# Nanobody mutations against BEN domain-containing protein 5

Target, BEN domain-containing protein 5: MPTEETGSTPKGDSSEPILLQFHTGRRRQVHLGSGIWVDEEKWHQLQVTQGDSKYTKNLAVMIWGTDVLKNRSVTGVATKKKKDAIPKPPLSPHKLSIVRECLYDRIAQETVDETEIAQRLSKVNKYICEKIMDINKSCKNEERREAKYNLQ

Starting nanobody, numbered sequentially along the chain: QVQLVESGGGVVQAGGSLRLSCAASGSFSIINDAAWYRQAPGNVRRLVAAIAMLTGKTNYEDSVRGRFTISRDNAENTVSLQMNSLKPEDTAIYYCNVRLRRYLRGDEYDSWGQGTQVTVSS

This is the structural model for those sequences.
């Protein structure tokens, strides 16, 4: 028996976020802007995520994916420590702005303190950079495990 | 589109009270926050009070703290401003403002009421 998603469209209630549905009978998508579509179920799970850092990191993985993230830097600027290093390509400014707008929307529902909003929003690049570092650390650990196994 | 209907303005003696109300209607997404602003003649429009619609957290201009209370009713999409111990310097046009969740860019995501006059006589 095929399982189809019927009657799951949002009602015409203006209180809901904009949900753009592509097709009845299969996975629904949410359009975040700039042609970025994410799975509706994952989007819902993201909305119940607690904490700005975890929210931002999970959203970045949804938008770019781990393969893209591991090969990028947030700004594209080479650091002083790697004077001769070729800078990694930066993340798309358009996609970064989507991340900022999504996080802003959450924060603005919680507080009206403009200083708090600005402070929390200013950490977006830091969180994404931390996620990129975590991905790259995980990749190195897997390479070590594979090398150790092959020596045995 | 959101429509805001303001009410409750008028003329009152110093020491008196007024309650402003702002009801949001029409086709719109979730309201993130709401606020009241005021503008006296020859001055810029300034924030008086704001409320986060999810938590009910508030912020007030220093000159009204303790005298004015902003409140919300999420079921009715209504925001109110209870103004007590009114002073002649509170005389201004008061504007309701809401900011909507449908947020793609730093665009016009907010909506304003038409303004309502509050006049506090000596």
């Amino acid at each position: 028996m095929p399982t189809e998603e019927t009657g799951s469209t949002p009602k015409g209630d203006s209180s809901e976020p904009i949900l753009l549905q592509f097709h009845t009978g299969r996975r629904r998508q949410v359009h975040l802007g700039s042609g970025i579509w994410v799975d509706e179920e994952k989007w819902h799970q993201l909305q119940v995520t607690q904490g700005d850092s975890k929210y931002t990191k999970n959203l970045a993985v949804m938008i770019w994916g781990t393969d893209v993230l591991k090969n990028r830097s947030v700004t594209g600027v080479a650091t002083k420590k790697k004077k001769d290093a070729i800078p990694k390509p930066p993340l798309s400014p358009h996609k970064l702005s989507i991340v900022r707008e999504c996080l802003y929307d959450r924060i603005a529902q919680e507080t009206v303190d403009e200083t708090e909003i600005a402070q929390r929003l200013s950490k977006v690049n830091k969180y994404i950079c931390e996620k990129i570092m975590d991905i790259n650390k995980s990749c190195k650990n897997e390479e070590r495990r594979e090398a150790k196994y092959n020596l045995q | 589109q959101v429509q805001l209907v303001e009410s409750g303005g008028g003329v009152v003696q110093a020491g008196g009270s007024l309650r402003l109300s702002c009801a949001a209607s029409g086709s719109f997404s979730i309201i993130n926050d709401a606020a009241w602003y005021r503008q006296a003649p020859g001055n810029v429009r300034r924030l008086v009070a704001a409320i986060a619609m999810l938590t009910g957290k508030t912020n007030y201009e220093d000159s009204v703290r303790g005298r004015f209370t902003i409140s919300r009713d999420n079921a009715e999409n209504t925001v109110s401003l209870q103004m007590n111990s009114l002073k002649p310097e509170d005389t201004a046009i008061y504007y309701c403002n809401v900011r909507l969740r449908r947020y793609l860019r730093g665009d016009e995501y907010d909506s304003w009421g038409q303004g309502t006059q509050v006049t506090v006589s000596s």

Every structure and every gain, loss or tie described here was computed rather than measured.

## Trial 1: K57Y

The first mutation modeled was K57Y, and it appeared to impair binding. In the binder's CDR2, K57 had only grazed target E110 and V112, yet the tyrosine variant could not be placed reliably. Losing a positive charge near a glutamate may have mattered.

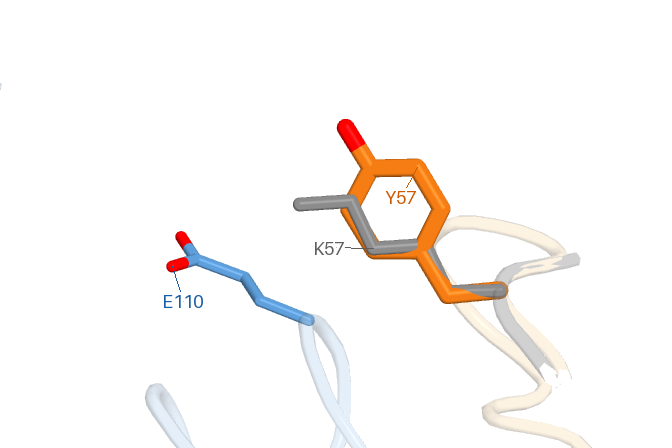
K57Y laid onto the earlier pose near target E110, with the old side chain gray, the new one orange and target residues blue. Dashes in these pictures mark polar contacts in a single prediction; some don't hold up in repeat predictions, and the text doesn't count them.

## Trial 2: S27I/T58I

The S27I/T58I variant was predicted to bind less strongly than the running best, still the starting design. Binder S27 in CDR1 had no stable contact, and T58 in CDR2 just brushed target V112. Such sparse contacts did not explain why the binding mode became uncertain.

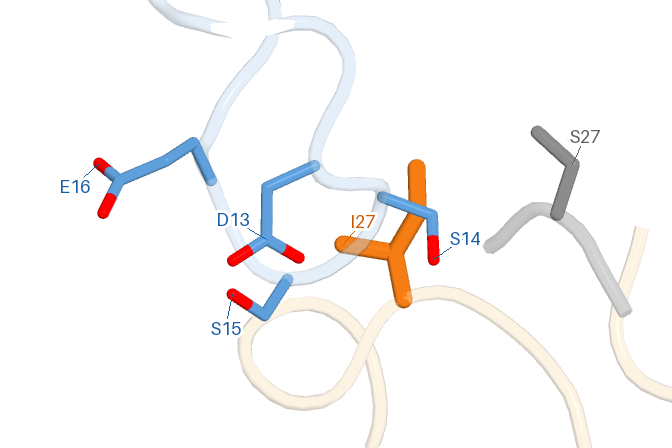
S27I laid onto the earlier pose, with target D13, S14, S15 and E16.

## Trial 3: R101F

Taken on its own, R101F appeared to disfavor binding in the model. Binder R101 in CDR3 had rested against target D105, whereas phenylalanine gave no dependable pose. A nonpolar ring was plausibly a poor neighbor for that carboxylate.

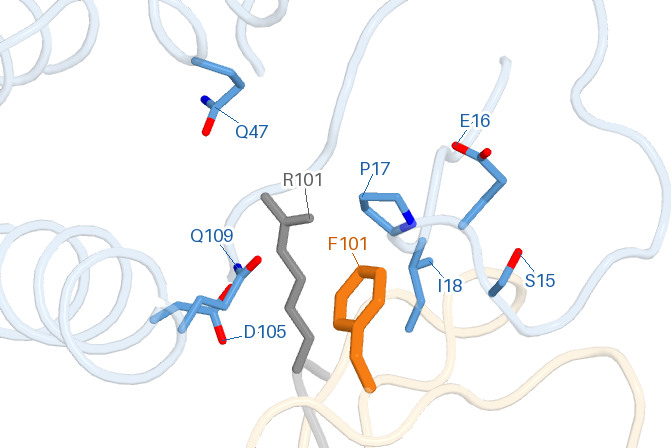
R101F laid onto the earlier pose, with target residues including Q47, D105 and Q109.

## Trial 4: G26Q/R101H

Modeling G26Q/R101H left binding about unchanged, and the starting design was kept. Binder position 26 made no lasting contact either way. H101 traded arginine's packing on target D105 for packing and a hydrogen bond with target Q109, while binder R99 lost its hydrogen bond to target Y104. The gain and losses may have canceled.

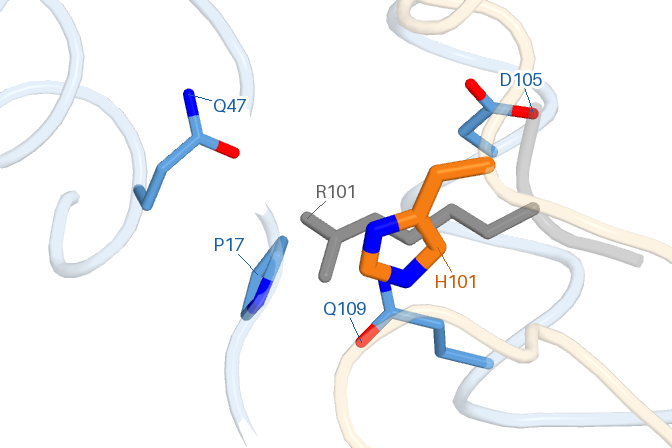
R101H with target P17, Q47, D105 and Q109.

## Trial 5: F28H

The F28H variant probably bound less strongly, according to the prediction. Binder F28 in CDR1 had no persistent target contact, so no lost interaction accounted for the unreliable pose with histidine.

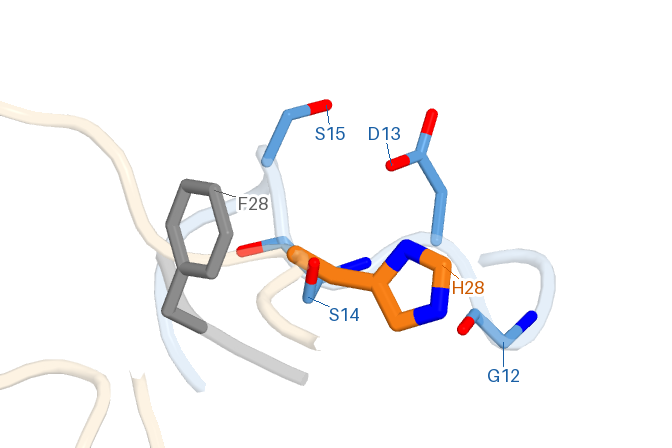
F28H laid onto the earlier pose, with target G12, D13, S14 and S15.

## Trial 6: A50Y

By itself, A50Y was predicted to disfavor binding. The methyl group of binder A50 in CDR2 had packed against V112 in a target loop. Tyrosine left the pose unresolved, perhaps because its ring was too bulky for that close contact.

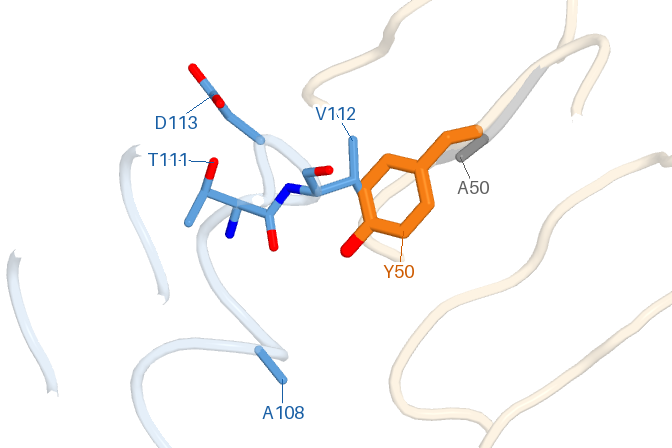
A50Y laid onto the earlier pose, with target A108, T111, V112 and D113.

## Trial 7: I30A/T58E

Next came I30A/T58E, which appeared to impair modeled binding. Binder I30 in CDR1 had no steady partner, and T58 only skimmed target V112. The variant had no trustworthy pose. Adding a glutamate near this acidic stretch could have hurt, but neither mutation was tested alone.

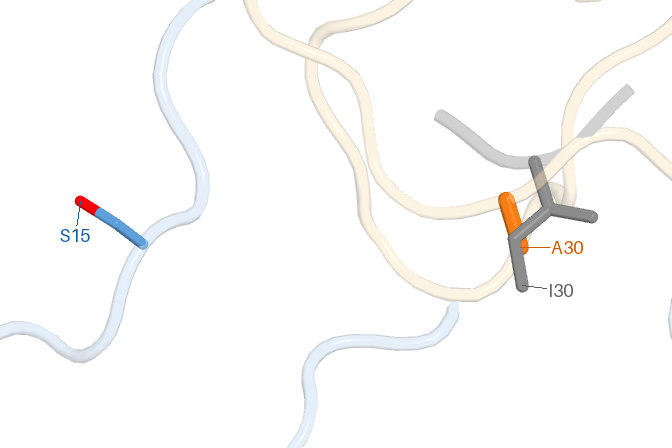
I30A with target S15.

## Trial 8: R99L

The R99L variant was expected to bind less strongly. Binder R99 in CDR3 had formed a salt bridge with target E114 and a hydrogen bond to target Y104, both helical residues. Leucine can make neither interaction, which probably explained why no convincing complex emerged.

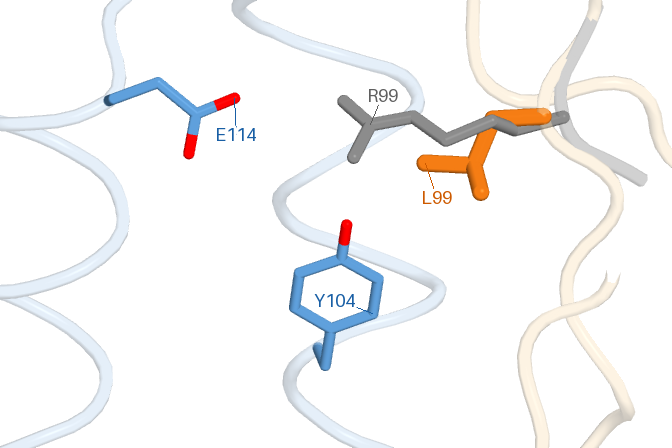
R99L laid onto the earlier pose, with target Y104 and E114.

## Trial 9: A50S

In isolation, A50S appeared to disfavor predicted binding. Serine added only a hydroxyl to the binder side chain facing target V112, yet the pose again became uncertain. Together with A50Y, this suggested that the spot needed something both small and nonpolar.

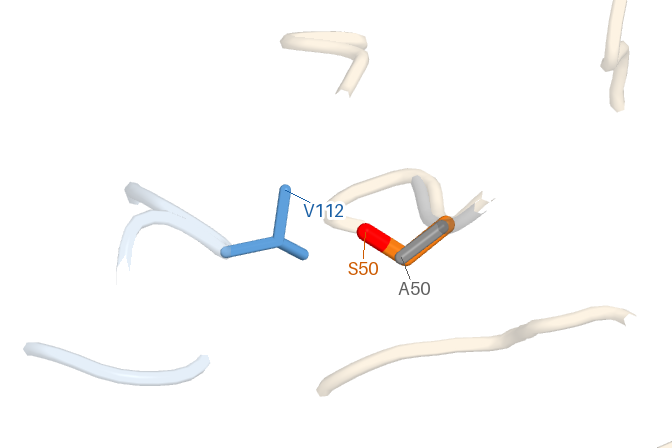
A50S laid onto the earlier pose, with target V112.

## Trial 10: D33N/D107G

The modeled pair D33N/D107G appeared to enhance binding greatly and became the running best. In the binder's CDR1, N33 kept aspartate's packing on target V112 and added a hydrogen bond to the backbone of target A108. Position 107 in CDR3 made no stable contact before or after, and the pose shifted.

Asparagine's amide can donate a hydrogen bond where a carboxylate cannot. Removing two negative charges may also have suited the acidic target surface, though the credit could not be divided between the mutations.

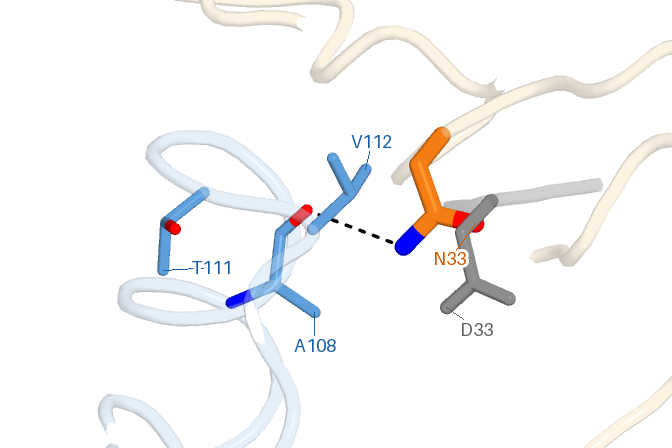
D33N with target A108, T111 and V112.

## Trial 11: S29L/Y103F

The S29L/Y103F variant was predicted to bind less strongly than the new running best. Binder Y103 in CDR3 had packed against target L32, W43, E101, C102 and D105, with a hydrogen bond from its backbone to D105. In the variant's altered pose, F103 merely grazed target L19, and binder position 29 lost its faint contact with target E16. Leaving that extensive site likely hurt, whichever mutation caused the move.

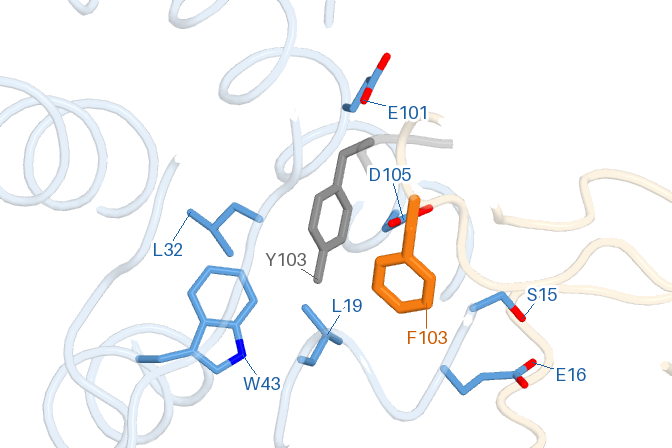
Y103F with target residues including L19, L32, W43, E101 and D105.

## Trial 12: N33V/L54N

Taken together, N33V/L54N appeared to disfavor binding heavily, and the model found no reliable pose. Valine could not reproduce the side-chain hydrogen bond available from binder N33 to target A108. Binder L54 in CDR2 had packed on target Q109 and shared a backbone-to-backbone hydrogen bond with it. Either mutation could have been responsible.

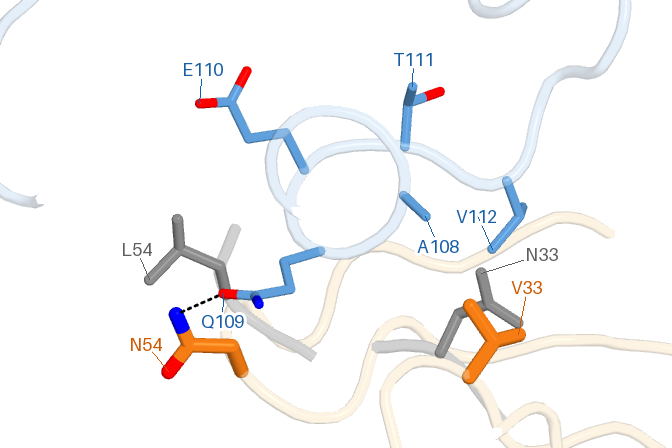
N33V and L54N with target A108, Q109, E110, T111 and V112.

## Trial 13: A50I/A52L

When A50I/A52L was modeled, it appeared to impair binding severely. Binder A50 had sat against target V112, and A52 against target E110 and T111. Two larger, branched side chains may have kept CDR2 from approaching this stretch, leaving the complex ill-defined.

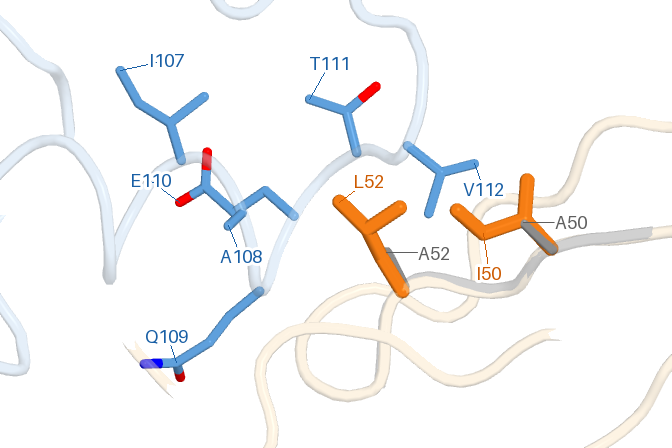
A52L and A50I laid onto the earlier pose, with target I107 through V112.

## Trial 14: F28L/A50L

The F28L/A50L variant probably bound less strongly in the model. Binder position 28 lost a slight contact with target E16, and despite its size, L50 only brushed target V112. As the pose moved, binder N33 stopped packing on V112. Binder N32 lost its packing on target A108 and switched its hydrogen bond from the side chain of target D105 to the backbone.

New packing between binder A52 and target Q109 apparently did not compensate. The result fitted a preference for alanine at position 50, although F28L may have contributed.

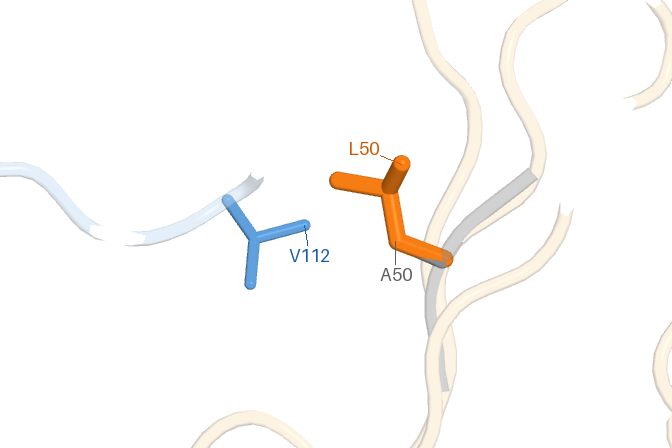
A50L with target V112, the old binder laid onto the new pose.

## Trial 15: L104G

On its own, L104G was predicted to favor binding strongly, and it joined D33N/D107G in the running best. Binder L104 in CDR3 had hardly reached target H31, whereas G104 formed a backbone-to-backbone hydrogen bond with L32 in a target strand. Glycine's small size and flexibility probably let the main chain approach that strand. The gain came despite binder N32 losing a hydrogen bond to target Q109.

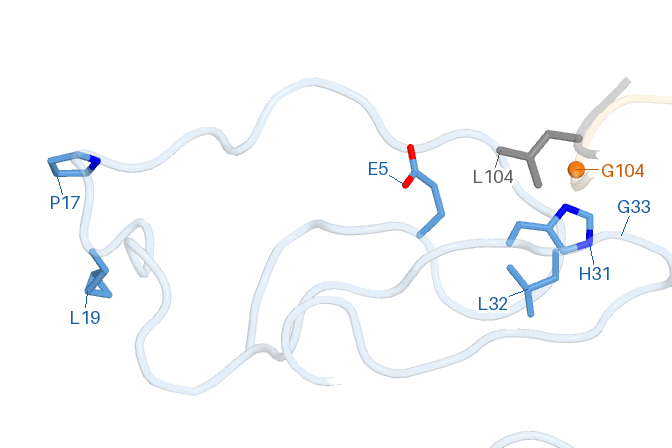
L104G with target residues including H31, L32 and G33.

## Trial 16: L54H/R101Y

Modeled on that design, L54H/R101Y appeared to impair binding sharply. Binder H54 retained the backbone hydrogen bond and packing with target Q109, and Y101 still lay against target D105. However, the pose shifted and binder Y103 lost its packing on target L32, while binder N32 regained its bond to Q109. A disturbed CDR3 fit or the loss of arginine's charge might explain the drop, but the mutations were not separated.

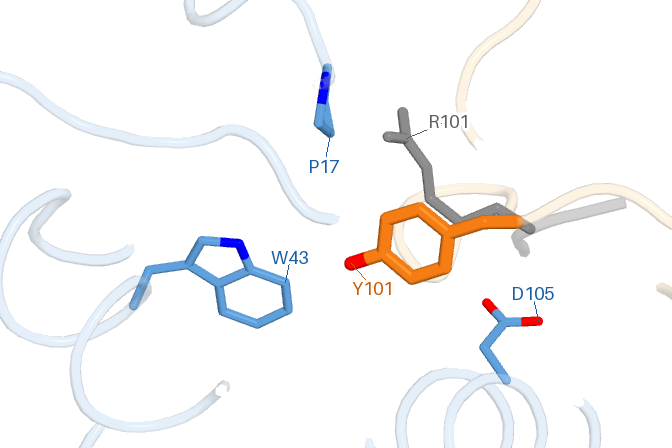
R101Y with target P17, W43 and D105, the old binder laid onto the new pose.

## Trial 17: L54K

The L54K variant was expected to bind about as strongly as the running best and was not adopted. Binder K54 preserved both the backbone hydrogen bond and the packing with target Q109. That bond needs no particular side chain, and lysine's aliphatic stem could presumably stand in for leucine.

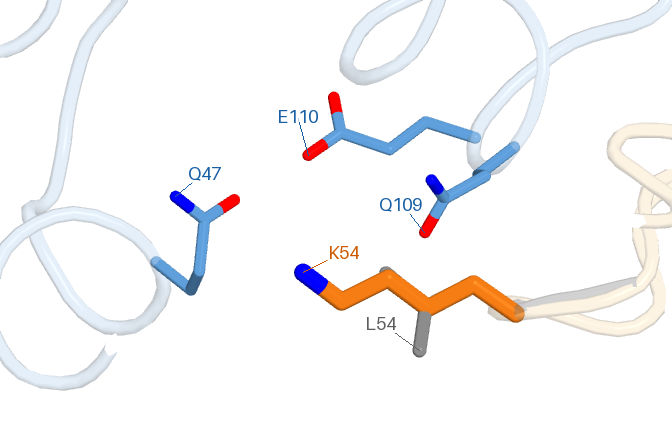
L54K with target Q47, Q109 and E110.

## Trial 18: Y103F

Taken alone, Y103F appeared to disfavor predicted binding by a wide margin and was dropped. Binder F103 still packed on target L32, W43 and C102 and kept its backbone hydrogen bond to target D105, but no longer packed on D105. Binder N32 again bonded to target Q109, evidently no sign of a better design. The tyrosine hydroxyl seemed important, although these modest contact changes did not fully explain so large a loss.

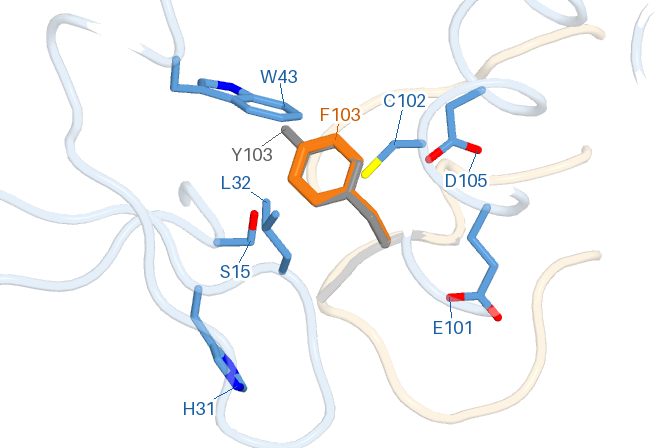
Y103F with target residues including L32, W43, C102 and D105.

## The best design and what this target wants

The best design was D33N/L104G/D107G, with a confidently modeled interface and far better predicted binding than the start: QVQLVESGGGVVQAGGSLRLSCAASGSFSIINNAAWYRQAPGNVRRLVAAIAMLTGKTNYEDSVRGRFTISRDNAENTVSLQMNSLKPEDTAIYYCNVRLRRYGRGGEYDSWGQGTQVTVSS

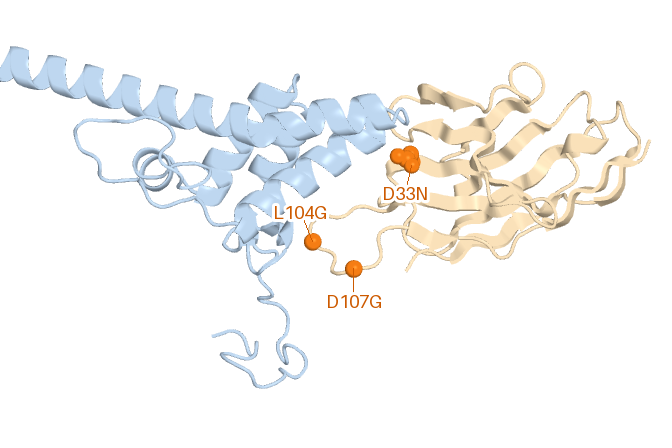
The whole final complex, with the target pale blue, the binder pale orange and side chains that differ from the start as orange spheres.

The predictions favored a binder that gripped two neighboring areas. Along target D105 to V112, binder N32 hydrogen-bonded to D105 and N33 to the backbone of A108, both using small polar amides. Binder A50 and A52 provided compact nonpolar packing, and T55 bonded to the backbone of target E110. Binder position 54 paired with target Q109 through its main chain and accepted leucine or lysine.

In the binder's CDR3, the predictions favored tyrosine at 103 against target L32, W43, C102 and D105, followed by glycine at 104 for backbone pairing with L32. Positive charge seemed to suit the acidic helices: binder R99 formed a salt bridge with target E114, R101 packed on target D105, and R102 lay against target E101 and Y104. Binder Y109 added a hydrogen bond to target E101.

The modeled results argued against bulk or polarity at binder position 50, leucine at 99, phenylalanine at 103, and phenylalanine or possibly tyrosine at 101. They favored the design lacking aspartates at 33 and 107, although those were changed only together. Even binder residues with little contact, such as F28 and K57, were not safe to replace freely.